# Nanobody mutants against a DUF952 domain: a residue-by-residue walk-through

The target is a DUF952 domain-containing protein from Oscillatoriales. The binder is a nanobody, a single antibody domain that usually meets its target through three loops, CDR1, CDR2 and CDR3. Residues are numbered sequentially along each chain as shown.

Target: MKAIPDIAFRLLQQALIKNFPKPSMEYIYHLASPAWFQAQKINSEYLPEQFSEDGFIHCCYPNQLLGVLSRYFQNTEHLMLLVIDRDKVSCDVVDENTHGGTELFPHIYGALPLAAVLRTYPLTRNEKGIFDLPE

Starting nanobody: QVQLVETGGGLVQAGGSLRLSCATSGFDFSGSRMGWYRQAPGKERELVASIASTGYTYYADSVKGRFTISRDNAKNTISLEMNSLKPDDTAVYYCNIIRPFGASERNWGQGTQVTVSS

Wherever this text speaks of binding, it reports a computer's prediction; structures and outcomes alike are calculated, not measured. Whether any of these designs really binds is unknown.

The starting design has no predicted placement on the target that can be trusted, so its contacts cannot be listed. Its CDR1 includes Gly31, Ser32 and Arg33, its CDR2 includes Thr54, and its CDR3 includes Pro100, Phe101 and Arg106. Each mutant below is compared with the baseline, the best design so far.

1. The mutation is F101L, in CDR3. With F101L, this binder is predicted to grip the target worse. Leucine keeps the side chain oily but removes the aromatic ring. Neither version settles into a reliable modelled position, so the contacts cannot explain the drop. The baseline keeps Phe101.

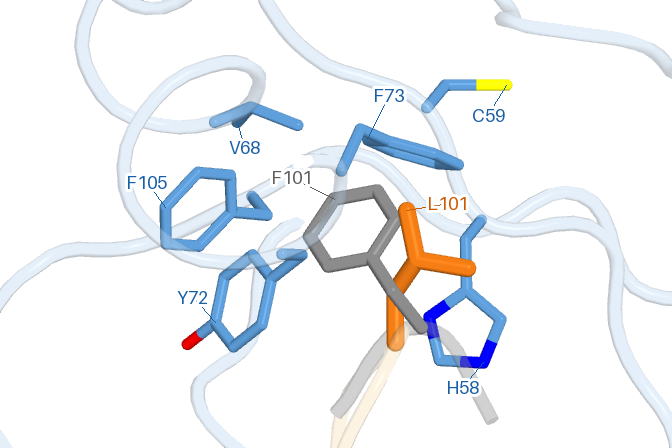
Close-up of F101L, with the old side chain gray, the new one orange and the target's His58, Cys59, Val68, Tyr72, Phe73 and Phe105 blue. The close-ups each come from a single predicted structure, whose polar contacts are dashed; a bond that most other predictions lack is treated as absent in the text.

2. The mutation is P100G, next door in CDR3. P100G seems to diminish affinity, according to the prediction. Glycine is far more flexible than proline, so a looser loop may be part of the cost. That remains an inference, because the interface is unresolved before and after. Pro100 stays.

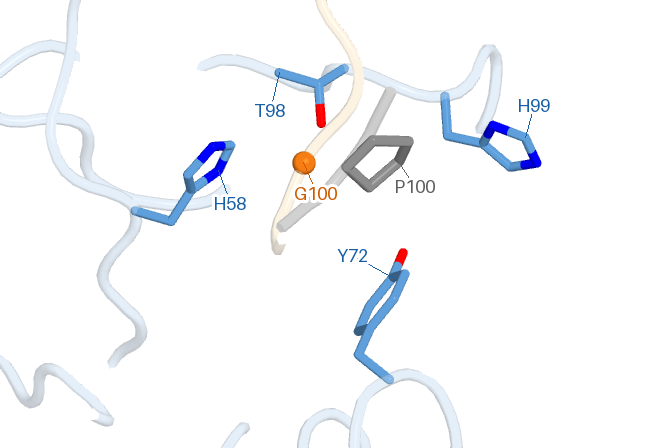
Close-up of P100G with the target's His58, Tyr72, Thr98 and His99.

3. The mutation is R106V, near the end of CDR3. If the binder is given R106V, it will likely bind the target worse, the model suggests. Valine is shorter and lacks arginine's positive charge. Losing that charge may matter, but no dependable contact is available to confirm it. Arg106 stays.

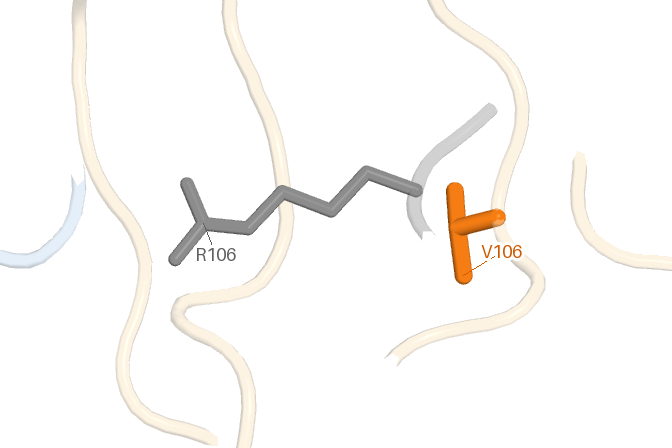
Close-up of R106V, the old binder laid onto the new pose, with no target residue close enough to be drawn.

4. The mutation is R33W, in CDR1. With R33W, this binder is predicted to grip the target worse. A charged, flexible side chain gives way to a bulky aromatic one. With no trustworthy pose for either, the reason stays open. Arg33 remains in the baseline.

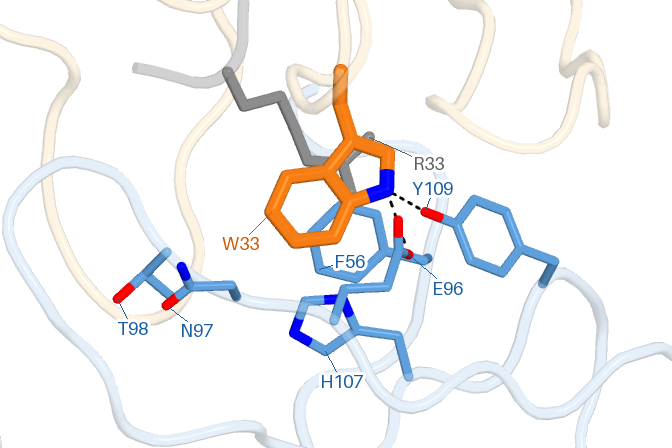
Close-up of R33W with the target's Phe56, Glu96, Asn97, Thr98, His107 and Tyr109.

5. The mutation is F101W, back in CDR3. F101W seems to enhance affinity, by prediction. The contacts of Phe101 were unclear, but Trp101 now has a defined place: it lies against the target's Leu31, His58, Cys59, Val68, Tyr72 and Phe73, and its backbone hydrogen-bonds to His58. The larger aromatic surface probably helps in this mostly hydrophobic patch. Trp101 joins the baseline.

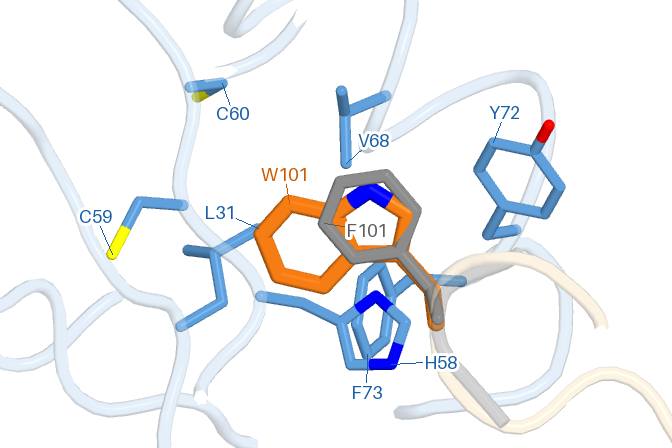
Close-up of F101W with the target's Leu31, His58, Cys59, Cys60, Val68, Tyr72 and Phe73.

6. The mutation is R33T, in CDR1. If the binder is given R33T, it will likely bind the target better, on the model's evidence. This is striking, because Arg33 had a salt bridge with the target's Glu96, a hydrogen bond to Tyr109 and packing against Phe56 and Thr98. Thr33 instead hydrogen-bonds through its side chain to the backbone of Asn97, pairs backbone to backbone with Thr98, and packs there too. Elsewhere, the binder's Arg106 gains a salt bridge with Glu53, while Pro100 leaves Thr98. The shorter side chain may let the two backbones come together. Thr33 is carried forward.

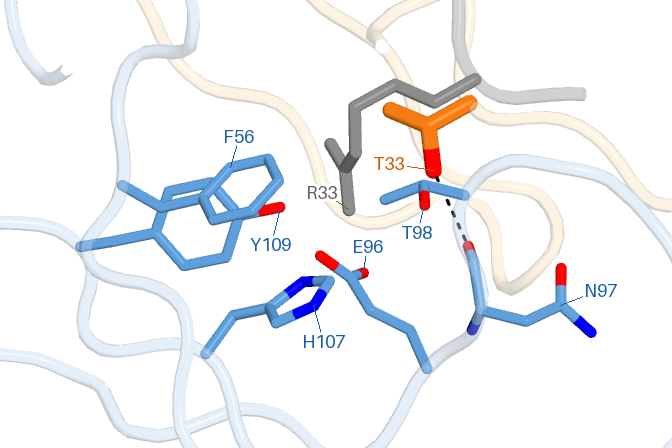
Close-up of R33T with the target's Phe56, Glu96, Asn97, Thr98, His107 and Tyr109.

7. The mutation is T54D, in CDR2. With T54D, this binder is predicted to grip the target far worse. Thr54 only grazes the target's Asp95 and Glu96, and the mutant has no reliable pose. Putting a negative charge near two acids probably causes repulsion. Thr54 stays.

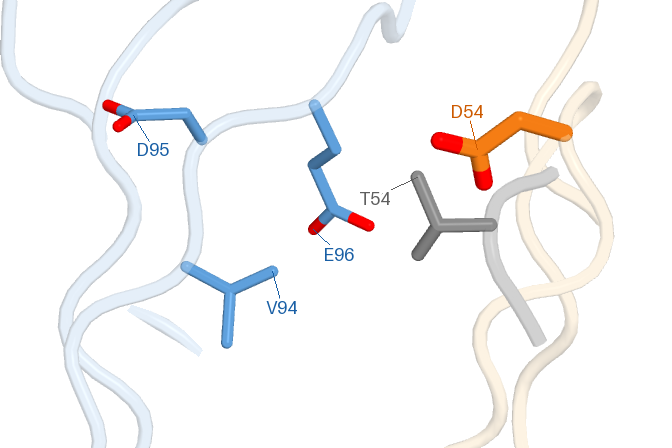
Close-up of T54D with the target's Val94, Asp95 and Glu96.

8. The mutation is W101I, in CDR3. W101I seems to diminish affinity greatly in the prediction. Trp101's broad packing, from Leu31 to Phe73, and its backbone bond to His58 give way to an uncertain placement. Isoleucine branches right beside the backbone, a shape that may fit poorly here. Trp101 stays.

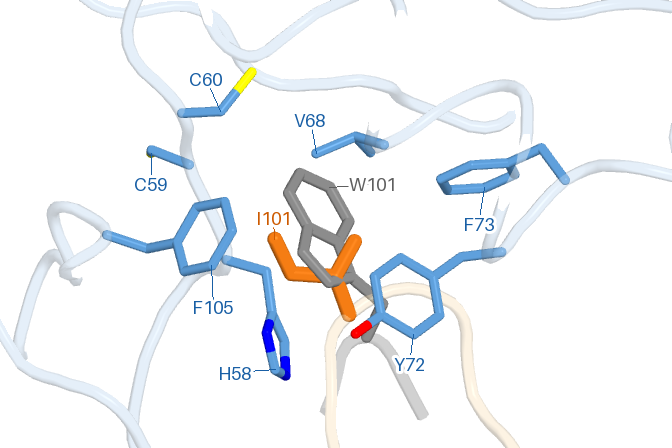
Close-up of W101I with the target's His58, Cys59, Cys60, Val68, Tyr72, Phe73 and Phe105.

9. The mutation is G31P, in CDR1. If the binder is given G31P, it will likely bind the target worse, according to the model. Gly31 pairs backbone to backbone with the target's Gly100; Pro31 merely packs against it. Thr33 trades its bond to Asn97's backbone for one to Glu96, and Ile98 gains packing and a backbone hydrogen bond at Thr98. These gains do not make up the loss, perhaps because proline's rigid ring disturbs the loop. Gly31 stays.

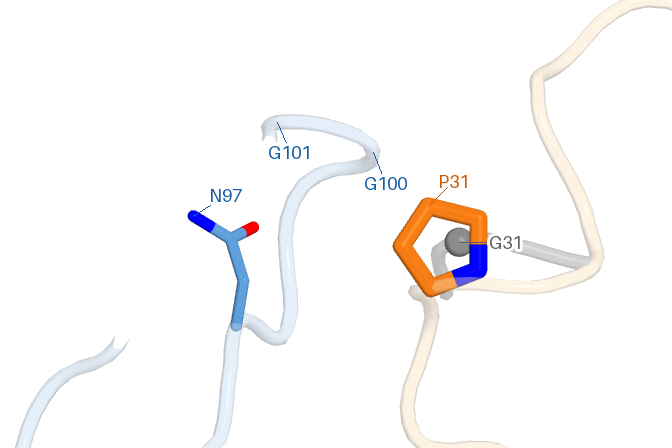
Close-up of G31P with the target's Asn97, Gly100 and Gly101.

10. The mutation is T33H, in CDR1. With T33H, this binder is predicted to grip the target about the same. His33 hydrogen-bonds to Glu96 and Tyr109 and packs on Phe56, Glu96 and Thr98, but gives up Thr33's bond to Asn97 and its backbone pairing with Thr98. Gly31 gains backbone pairing with His99, Ser53 a side-chain bond to Asn97's backbone, and Arg106 a salt bridge with Asp54. The exchange appears roughly even. The baseline keeps Thr33.

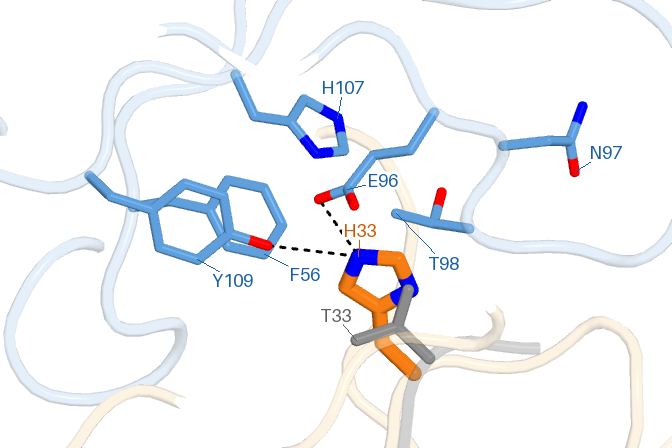
Close-up of T33H with the target's Phe56, Glu96, Asn97, Thr98, His107 and Tyr109.

11. The mutation is W101Y, in CDR3. W101Y seems to diminish affinity greatly, again by prediction. Tyrosine is aromatic too, yet the well-defined packing of Trp101 is replaced by no dependable pose. Its hydroxyl may be unwelcome beside so many hydrophobic residues. Trp101 stays.

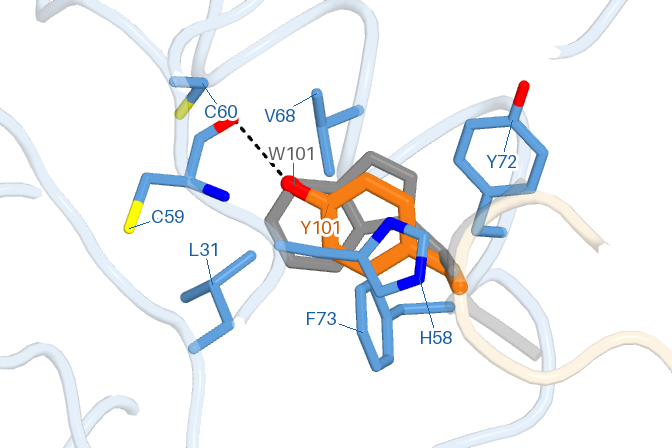
Close-up of W101Y with the target's Leu31, His58, Cys59, Cys60, Val68, Tyr72 and Phe73.

12. The mutation is W101L, in CDR3. If the binder is given W101L, it will likely bind the target far better, the model indicates. Leu101 packs only on His58 and Tyr72, and the backbone bond to His58 goes. Elsewhere, Leu47 pairs its backbone with Ser52, Tyr58 packs on Phe51, and Ile98's backbone bonds to His99. Thr33 loses its bond to Asn97, Ile98 its packing on Asp54, and Pro100 its packing on Tyr72. The smaller side chain may let the rest of the binder settle better, though the contacts do not prove it. Leu101 enters the baseline.

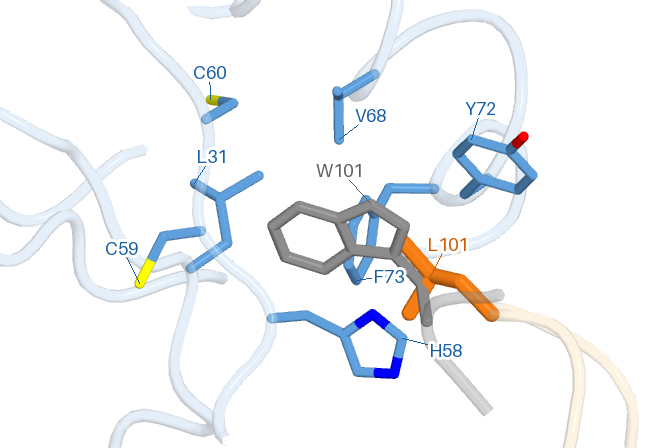
Close-up of W101L with the target's Leu31, His58, Cys59, Cys60, Val68, Tyr72 and Phe73.

13. The mutation is S32L, in CDR1. With S32L, this binder is predicted to grip the target far worse. Ser32 lightly touches the target's Thr98 and His99. Leu32 packs on His99, and Leu101 gains Phe73, but Ile98's backbone bond to His99 disappears. An oily side chain with no polar group may suit this spot badly. Ser32 stays.

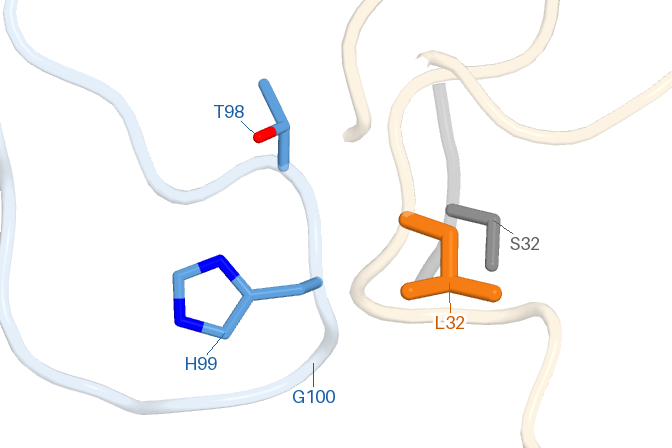
Close-up of S32L with the target's Thr98, His99 and Gly100.

14. The mutation is S32T, in CDR1. S32T seems to leave affinity intact, as predicted. Threonine keeps serine's hydroxyl, adds one methyl group, and makes the same faint contact with Thr98 and His99. So small a change plausibly has little effect. The baseline keeps Ser32.

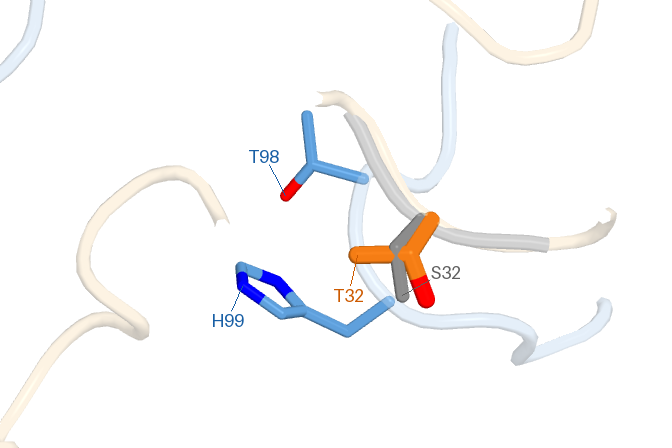
Close-up of S32T with the target's Thr98 and His99.

15. The mutations are S32Y/S104T, in CDR1 and CDR3. If the binder is given S32Y/S104T, it will likely bind the target better, by the model's estimate. Tyr32 packs on His99 and Gly100, where Ser32 made only light contact; its aromatic surface may help. Residue 104 has no lasting contact in either form. Since the two were not tested apart, the gain belongs to the pair. Both are carried forward.

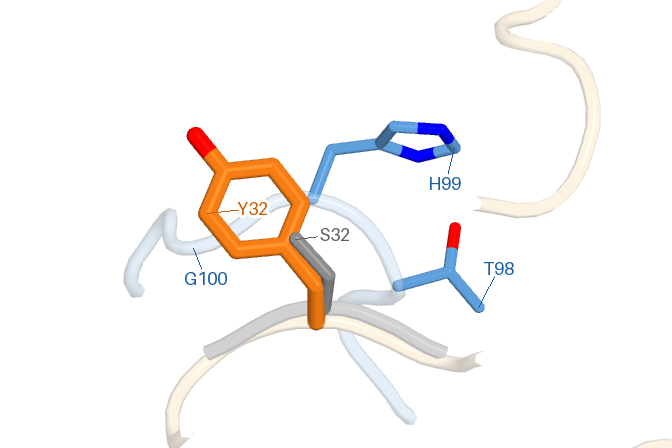
Close-up of S32Y with the target's Thr98, His99 and Gly100.

The last mutant is the overall best, and is predicted to bind far better than the start. It carries S32Y/R33T/F101L/S104T.

Final nanobody: QVQLVETGGGLVQAGGSLRLSCATSGFDFSGYTMGWYRQAPGKERELVASIASTGYTYYADSVKGRFTISRDNAKNTISLEMNSLKPDDTAVYYCNIIRPLGATERNWGQGTQVTVSS

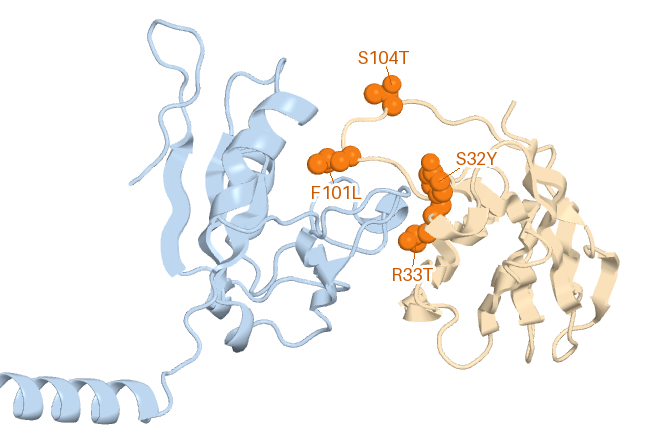
The whole final complex, target pale blue and binder pale orange, with the side chains that differ from the start as orange spheres.

**What this target wants from a binder**

The predictions favor a CDR1 that lies along the target's loop from Thr98 to Gly100. Keep glycine at 31, where the backbone pairs with Gly100. At 33, favor threonine; histidine does about as well, and a salt bridge to Glu96 proves dispensable. At 32, small hydroxyl residues are tolerated, leucine is to be avoided, and tyrosine looks promising, though it was tried only alongside S104T.

In CDR3, position 101 faces His58 and Tyr72 and is very sensitive to shape. Leucine is favored with Thr33 present, yet it fell below phenylalanine when Arg33 was there, so the two positions should be judged together. Avoid isoleucine and tyrosine at 101. Keep Pro100, which packs on His99, and Arg106, whose positive charge meets Glu53; Arg99 similarly pairs with Asp54.

In CDR2, Tyr56 and Tyr58 offer aromatic surface to Tyr109, and Tyr56 also hydrogen-bonds to Asp92. Avoid adding acids at 54, close to Asp95 and Glu96.